# Mutating an antibody against an HxlR family regulator

The target is an HxlR family transcriptional regulator from Cyanobacteriota. The site of interest lies mostly on helices, with smaller contributions from loops and a strand.

Target sequence: MQLSQSRNLPKKIPASQPTVAHIVEHTLGCKWMLEVLRLIRQGINRPGAMTRATEGLTTKVLNERLVDLVNFGIVEKVAYPEIPPRVEYKLTAFGSRFVEILDMIDDLEEYCQSRL

Starting antibody Fv: VH: EVQLVESGPALVKPTQTLTLTCSFSGFDLDLEKINASWIRQPPGKALEWLALITELDGIIYITYSSSLKTRLTISKDTSKSQVVLTMTNMDPVDTATYYCARIQPRRLLAYIYPALWGRGTLVTVSS VL: QPVLTQPPSASGTPGQRVTISCSGSSSNSGNIRISWYQQVPGTAPKLLIYGYSKRPSGVPDRFSGSKSATSASLAISGLQSEDEADYYCAAEERNVAYRMVFGGGTKLTVL

Here is the predicted structure of the unmutated complex.
């Protein structure tokens, strides 16, 4: 018996893509990943602005984090045809839901600390 | 229970440097993770954010109001459970009640908001 | 400088519901991290709402917060005379990491 849900999977997520659980594990385990997400959420979404806003975040590390976030489908790269080209990174619909899950984890932590 | 108390001079002359201290005390205080902000309020006017110092995942972040950043320095001294603000070149327009507030850091997406406020200290700048 | 815009004043009679708006706190980027503060004259501000809608312990449930795509709101139901105070919204500044901004404040009068 074949499940109808597998027939409705998005074309952007092939069977070899990491699970959401794996994406969460990687995101929490990489230095600077959460800070890069926070910056993008705040509207600081151009690579130069991100490095200027964050002491210790190099261009090399930032680019690695951005590649991962794009590959996970959390952000999308948007290039504008200017001279020089302007590049921005924005949360996708999946990315916005992903960030909400992280917010809920923080809410649960605060609940635990305030129970007493 | 955490408590915050602002201290510093009540009167400062124009051009002098103001030094304000926020002292933290109470149960469950993590001295290495003291996170604070300074906010001021001129008499009869709105709250104005000045500066913050916060530590997230072992990294210290310091930010200042864009209009005042050349005059402000914030630091913390964990051995004394204190956060210190200095403001140079004081002017009568800087007369205000100065508040410190504890920042409530979130671990994952590190958003910040002033949570617990001190009682404030009035600083008058006059010749 | 970026600002959070609040009405300078609001009023209501006891028992009514009053809403105070805070504009410029949201954009197409999604999640808004608004906090609200009550300041009774002569006292320090007190946290009422964080995370746009969360109440800390000790804040009555007649205080509630909400957001839309372009603004945030504080609602006070069952208005009481002791609710007469100044109310401020605050958020992190857009496009600048770890900088805060306050709204201009709303003076609430209970008639």
């Amino acid at each position: 018996m074949q499940l109808s849900q597998s027939r409705n999977l998005p074309k952007k997520i092939p069977a070899s893509q990491p699970t959401v659980a794996h994406i969460v594990e990687h995101t929490l385990g990489c230095k600077w990943m959460l800070e890069v997400l926070r910056l993008i959420r705040q509207g600081i979404n151009r690579p130069g602005a991100m490095t200027r806003a964050t002491e210790g975040l190099t261009t090399k590390v930032l680019n690695e984090r951005l590649v991962d976030l794009v590959n996970f489908g959390i952000v999308e790269k948007v290039a504008y045809p200017e001279i020089p080209p302007r590049v921005e990174y924005k949360l996708t619909a999946f990315g916005s839901r992903f960030v909400e899950i992280l917010d809920m984890i923080d809410d649960l932590e605060e609940y635990c600390q305030s129970r007493l | 229970e955490v408590q915050l108390v602002e201290s510093g001079p009540a009167l400062v002359k124009p051009t002098q440097t103001l030094t304000l201290t926020c002292s933290f005390s109470g149960f469950d205080l993590d001295l290495e993770k003291i996170n604070a902000s300074w906010i001021r309020q001129p008499p009869g006017k709105a709250l104005e954010w000045l500066a913050l110092i916060t530590e997230l995942d072992g990294i210290i972040y310091i930010t200042y109001s864009s209009s005042l950043k050349t005059r402000l320095t914030i630091s913390k001294d964990t051995s004394k459970s204190q956060v210190v603000l200095t403001m140079t070149n004081m002017d009568p327009v800087d007369t205000a009640t100065y508040y410190c507030a504890r920042i409530q850091p979130r671990r994952l997406l590190a958003y910040i908001y002033p949570a617990l406020w001190g009682r404030g200290t009035l600083v008058t700048v006059s010749s | 400088q970026p600002v959070l815009t609040q009405p300078p004043s609001a009023s209501g009679t006891p028992g009514q519901r009053v809403t105070i708006s805070c504009s410029g706190s949201s954009s197409n980027s999604g999640n808004i991290r608004i906090s609200w503060y009550q300041q009774v004259p002569g006292t320090a501000p007190k946290l009422l709402i964080y995370g746009y809608s969360k109440r800390p312990s000790g804040v009555p449930d007649r205080f509630s917060g909400s957001k839309s795509a372009t603004s945030a709101s504080l609602a006070i139901s069952g208005l009481q005379s002791e609710d007469e105070a100044d109310y401020y919204c605050a958020a992190e500044e857009r496009n600048v990491a770890y900088r805060m901004v306050f709204g201009g404040g709303t003076k609430l009068t209970v008639l």

Every structure and outcome here reflects a computer model's prediction, and none was measured in a laboratory. Numbering runs sequentially along each chain, without a standard antibody scheme. Antibody residues are marked heavy or light, and all others belong to the target. Each candidate is made from, and compared with, the best so far, called the working design.

1. What do heavy L108A and light E93R do together? They sit in CDR-H3 and CDR-L3, but the starting antibody cannot be placed reliably on the target, so the original contacts are unknown. Predicted binding is reduced, and the start remains the working design. Placement is still uncertain, leaving no contacts to explain the result.

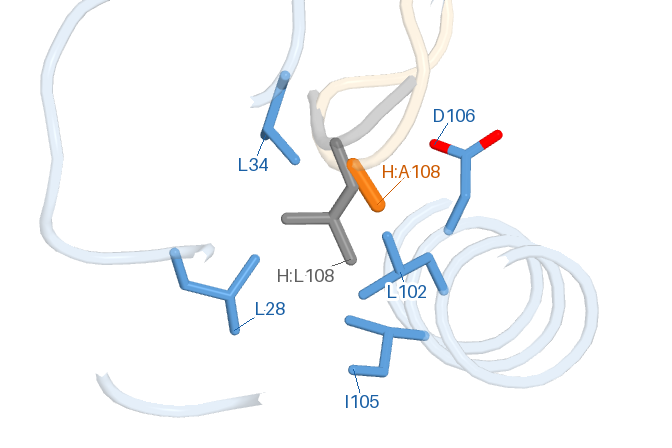
Heavy L108A is shown with the old side chain gray, the new one orange, and target residues, including Leu28, Leu102 and Ile105, blue. In every panel, a dashed line is a polar contact in that particular model; the text counts only contacts that most of the models share.

2. What happens with heavy L109T, next along CDR-H3? This leucine's contacts are also unknown. The mutation is predicted to stabilize the complex greatly, and it is kept. In the pose that emerges, heavy Thr109 rests against target Leu102 and Asp103, its backbone hydrogen-bonds to Arg41 and Asp106, and its hydroxyl also bonds to Asp106. A compact side chain that both packs and hydrogen-bonds probably helps seat the loop.

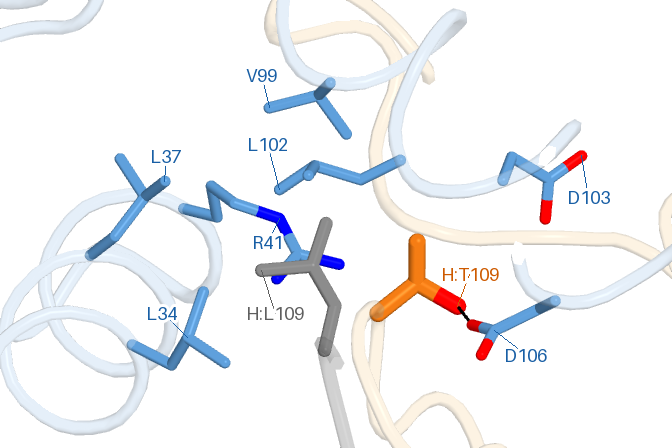
Heavy L109T is shown with target Arg41, Leu102, Asp103 and Asp106.

3. How does light E92D fare? The CDR-L3 glutamate hydrogen-bonds to target Gln42. Predicted binding is sharply reduced, so glutamate stays. Aspartate finds no lasting partner, and the pose shifts: CDR-H2 gains packing contacts, while light Lys54 loses its salt bridge to Asp103 and light Asn95 its backbone bond to Gln42. Though equally charged, aspartate may be too short to hold the arrangement.

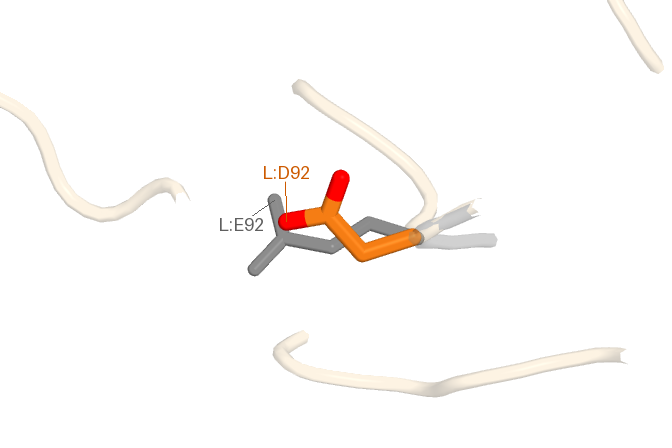
Light E92D is shown with the old binder overlaid on the new pose and no target residue near enough to draw.

4. What is the effect of heavy L108E? The leucine now nestles among target Leu28, Leu102, Ile105 and Asp106, with a backbone hydrogen bond to Asp106. Glutamate is predicted to destabilize the complex severely and is discarded. The antibody no longer has a reliable pose, plausibly because burying a charge in a largely hydrophobic pocket is costly.

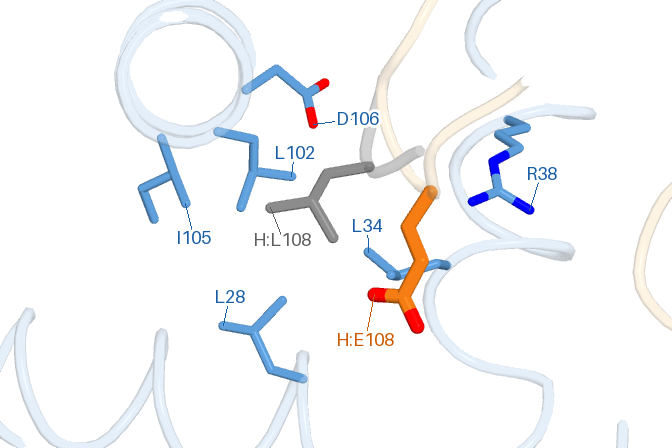
Heavy L108E is overlaid on the earlier pose, beside target Leu28, Leu102, Ile105 and Asp106.

5. What about the opposite charge, heavy L108R? It replaces the same leucine, which touches acidic Asp106 as well as hydrophobic residues. Predicted binding is again greatly reduced, and leucine stays. No dependable pose results. Since both charges fare badly, the pocket seems to prefer a nonpolar occupant.

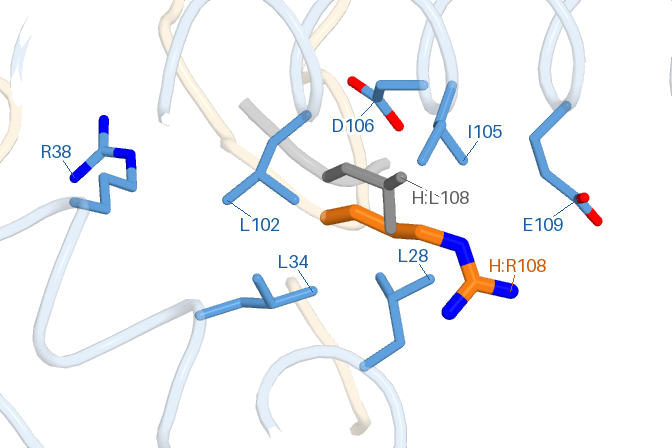
Heavy L108R is shown with target Leu28, Leu102, Ile105 and Asp106.

6. What does heavy I59R do in CDR-H2? The isoleucine lies against target Trp32. Predicted binding is improved, and this becomes the working design. Arginine keeps the contact, perhaps because its long side chain can cover the ring while leaving its charge exposed. Elsewhere, heavy Arg106 gains packing against Asp107, and target Arg38 trades bonds with heavy Asp57 and heavy Arg107 for bonds with heavy Ala110 and light Glu92. The benefit may therefore be indirect.

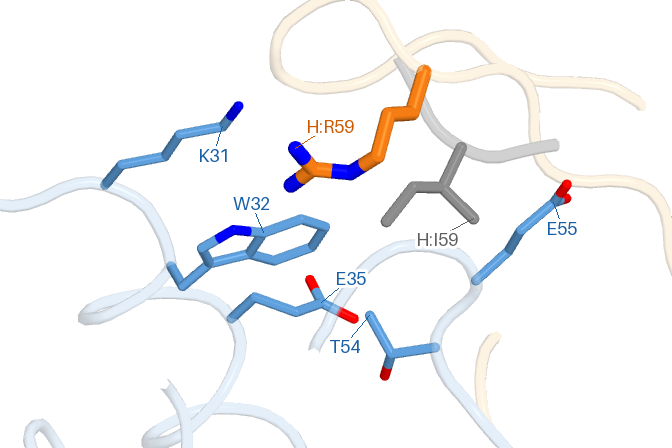
Heavy I59R is shown with target Trp32, Glu35 and Thr54.

7. What follows from light Y98F, which removes a CDR-L3 hydroxyl? The tyrosine hydrogen-bonds to target Glu35 and Arg38 and leans on Arg38. Predicted binding is essentially unchanged, and the candidate is set aside. Phenylalanine keeps only the packing. Target Arg38 also loses its bonds to heavy Ala110 and light Glu92 but gains one from heavy Tyr61, which may partly compensate.

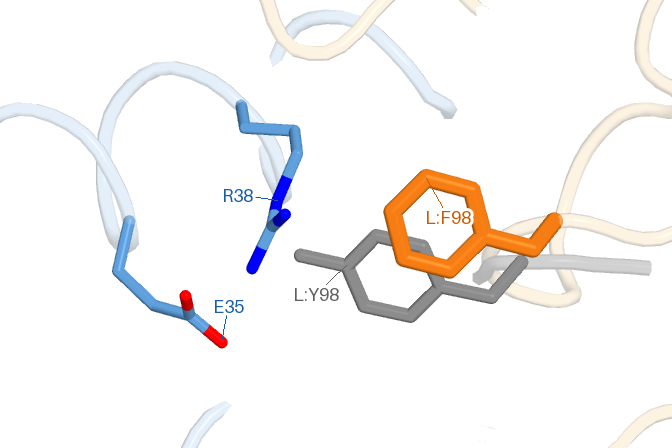
Light Y98F is shown with target Glu35 and Arg38.

8. How do heavy L108K and heavy A110D act together? The leucine fills the pocket around target Leu102, while the alanine touches Arg38 and bonds to it through the backbone. The pair is predicted to destabilize the complex greatly and is dropped. The pose becomes uncertain. Another charge in the pocket is a likely cause, though the aspartate's share cannot be separated.

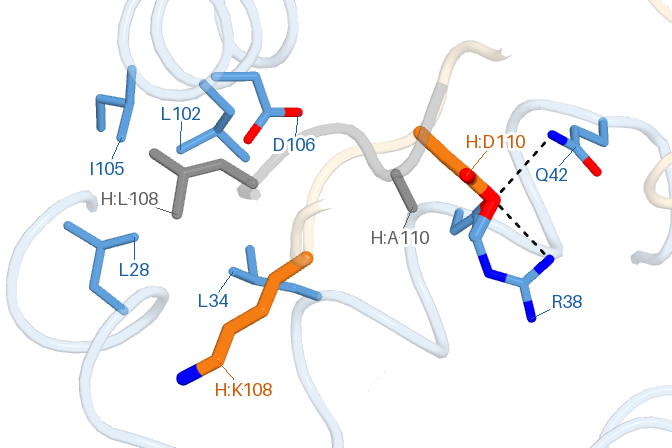
Heavy L108K and A110D are shown with target Leu28, Arg38, Leu102 and Asp106.

9. What comes of heavy T109N with light R33K? The threonine bonds to target Arg41 and Asp106, while the CDR-L1 arginine pairs with Asp103 but lies near positively charged Arg41. Predicted binding is reduced, and neither mutation is kept. Asparagine bonds to the backbone of Val99 but retains only its own backbone bond to Asp106, and lysine pairs with Glu100. Losing the threonine hydroxyl may matter, although either mutation could be responsible.

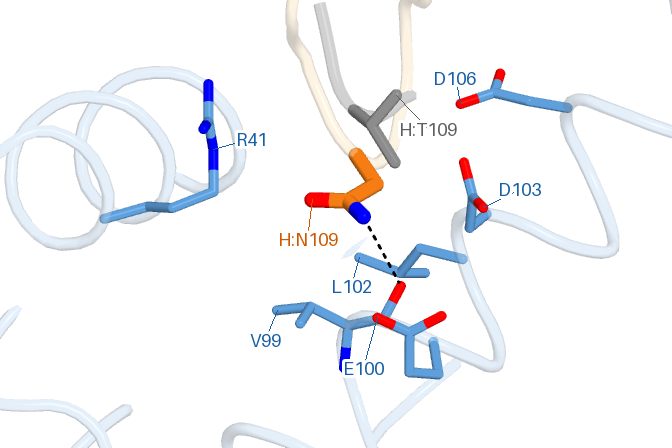
Heavy T109N is shown with target Arg41, Val99, Asp103 and Asp106.

10. How does the complex respond to light E92P? In the working design, this glutamate forms a salt bridge with target Arg38. Strong destabilization is predicted, so glutamate remains. The candidate cannot be placed with confidence. Proline removes the charge and restricts the backbone, and either effect could unsettle CDR-L3.

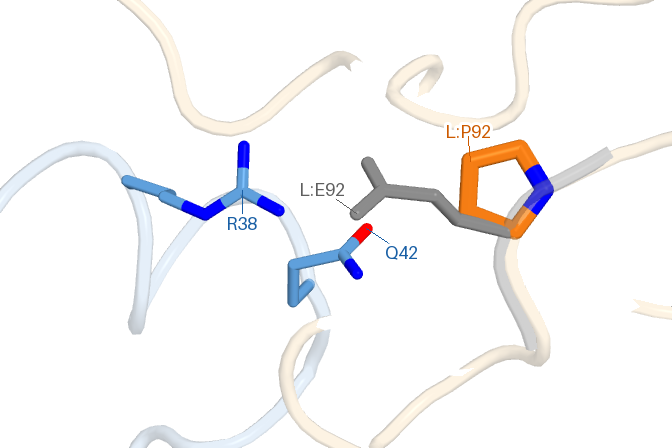
Light E92P is overlaid on the earlier pose, beside target Arg38 and Gln42.

11. What if light A97L accompanies light Y98F? The alanine only grazes target Gln42 and Ile44, and the tyrosine bonds to Glu35 and Arg38. Together they are predicted to stabilize the complex, and both are carried forward. Leucine packs against Leu39, Gln42 and Ile44, phenylalanine has no persistent contact, and heavy Arg59 gains a salt bridge to Glu35. Because light Y98F alone made little difference, leucine probably supplies the gain by covering nonpolar surface that alanine could scarcely reach.

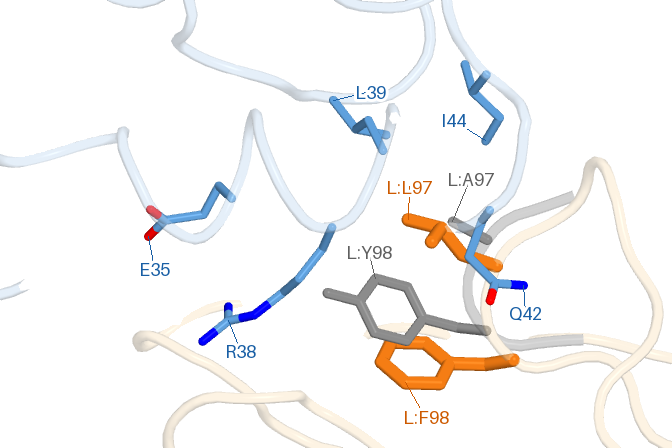
Light A97L and Y98F are shown with target Arg38, Leu39, Gln42 and Ile44.

12. What does light R94S do? This CDR-L3 arginine brushes target Arg41, Gln42 and Gly43. Predicted binding is about the same, and the working design stands. Serine keeps a faint contact with Gln42, suggesting that the long side chain contributes little here.

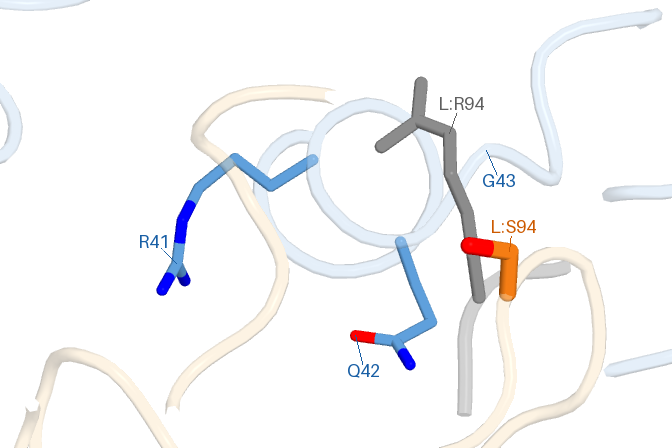
Light R94S is shown with target Arg41, Gln42 and Gly43.

13. How does the framework mutation light Y50W fare? The tyrosine hydrogen-bonds to target Glu110. The swap leaves predicted binding practically unchanged and is not adopted. Tryptophan merely skims Glu110, and light Lys54 loses packing against Asp107, while heavy Arg106 gains a bond to the backbone of Asp106. These changes may roughly cancel.

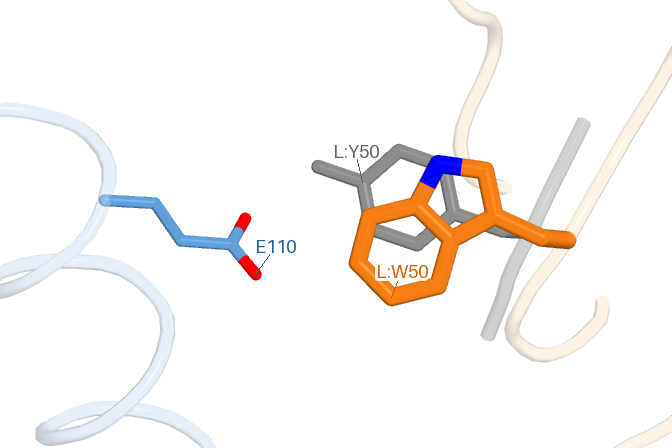
Light Y50W is shown with target Glu110.

14. What results from heavy R107K with light R94P? The CDR-H3 arginine bonds to target Asp106 through its backbone, and the light arginine makes glancing contacts around Gln42. Predicted stability hardly moves, so neither is retained. Lysine preserves the backbone bond, proline just reaches Gln42, and light Tyr50 loses its bond to Glu110. Neither arginine side chain appears essential.

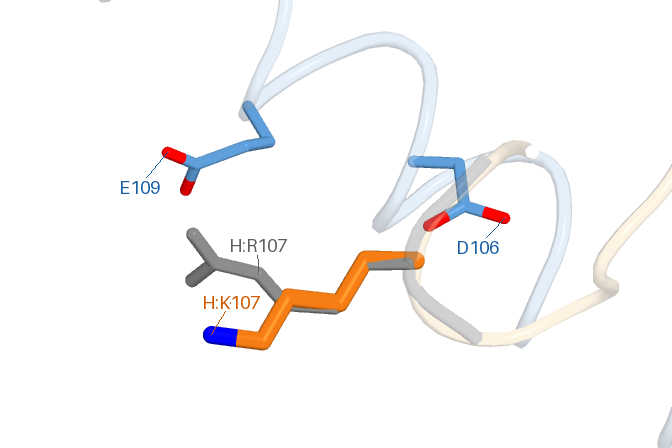
Heavy R107K is shown with target Asp106 and Glu109.

15. What do two aromatic residues, heavy L108F and heavy T109Y, do? The leucine occupies the hydrophobic pocket, and the threonine bonds to target Arg41 and Asp106. Predicted binding is greatly reduced, and both are rejected. Phenylalanine keeps leucine's partners. Tyrosine adds packing against Arg41 and Val99 but loses the backbone bond to Arg41 and the side-chain bond to Asp106. Target Asp103 also loses salt bridges to heavy Arg106 and light Lys54. Extra bulk may disturb this polar network, though neither mutation is tested alone.

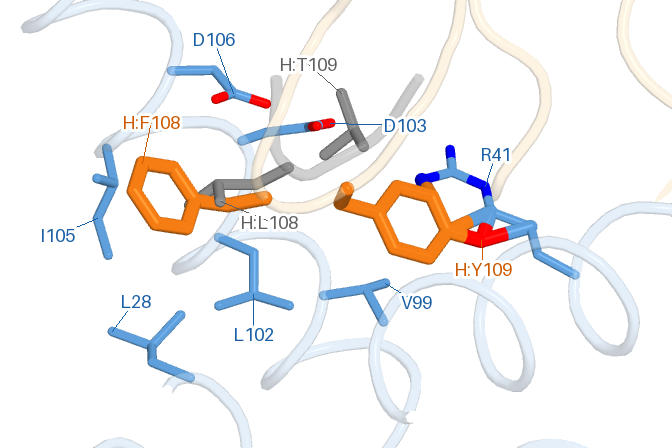
Heavy L108F and T109Y are shown with target Leu28, Arg41, Leu102 and Asp106.

16. How does heavy R107E combine with heavy L108H? Both original residues make backbone bonds to target Asp106, and the leucine also contacts Leu28, Leu102 and Ile105. The combination is predicted to destabilize the complex severely and is abandoned. No trustworthy pose remains. Histidine may be too polar for the pocket, glutamate may be repelled by nearby target acids, or both.

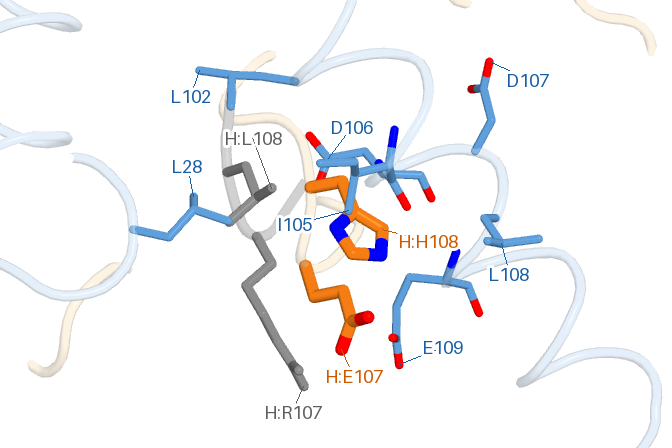
Heavy R107E and L108H are overlaid on the earlier pose, beside target Leu102, Ile105, Asp106 and Glu109.

17. What happens when heavy R107K is paired with light R33Y? The heavy arginine makes a backbone bond to target Asp106, while the light arginine sits near Arg41, now without its salt bridge to Asp103. Predicted binding is improved, and both are kept. Lysine adds a backbone bond to Arg38, and tyrosine lightly contacts Arg41, Val99 and Asp103. Heavy Tyr111 gains a bond to Asp103, though heavy Arg59 loses its salt bridge. Relief of repulsion near Arg41 is a plausible reason, but neither mutation is isolated.

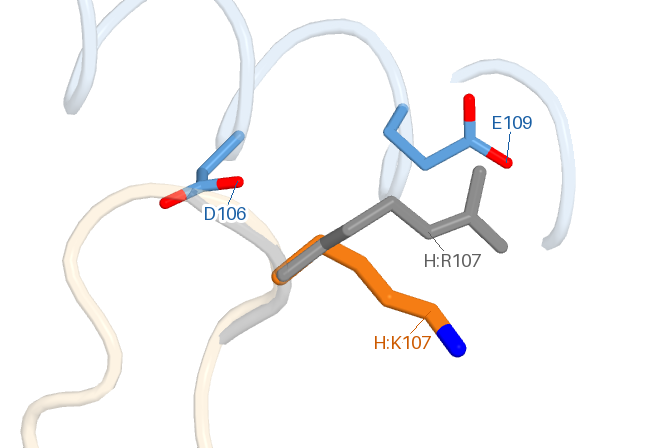
Heavy R107K is shown with target Asp106 and Glu109.

Candidate 17 is the best overall, with a confidently modelled interface and predicted binding greatly improved over the start. It carries heavy I59R, R107K and L109T, and light R33Y, A97L and Y98F.

Final antibody Fv: VH: EVQLVESGPALVKPTQTLTLTCSFSGFDLDLEKINASWIRQPPGKALEWLALITELDGRIYITYSSSLKTRLTISKDTSKSQVVLTMTNMDPVDTATYYCARIQPRKLTAYIYPALWGRGTLVTVSS VL: QPVLTQPPSASGTPGQRVTISCSGSSSNSGNIYISWYQQVPGTAPKLLIYGYSKRPSGVPDRFSGSKSATSASLAISGLQSEDEADYYCAAEERNVLFRMVFGGGTKLTVL

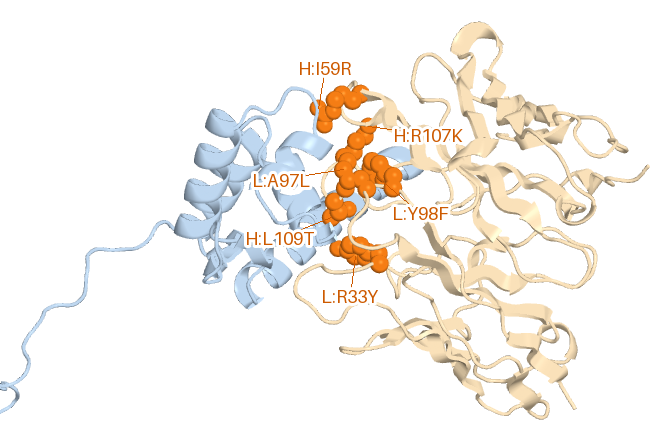
The whole final complex is shown with the target pale blue, the binder pale orange, and side chains that differ from the start as orange spheres.

For this target, the predictions favor an interface centred on CDR-H3. Leucine at heavy 108 fills the pocket formed by target Leu28, Leu102 and Ile105, while compact threonine at heavy 109 hydrogen-bonds to Asp106. Around this core, positive heavy Arg106 and light Lys54 pair with target Asp103 and Asp107, and leucine at light 97 covers a second nonpolar patch at Leu39 and Ile44. The predictions also prefer arginine to isoleucine at heavy 59, beside target Trp32, and possibly an uncharged residue at light 33, near Arg41. Light 50, 94 and 98 tolerate the replacements tried.

They argue against charge at heavy 108 and against aspartate or proline in place of light Glu92. Alanine, histidine or phenylalanine at heavy 108, and asparagine or tyrosine at heavy 109, also look unfavorable, though that evidence comes only from paired mutations.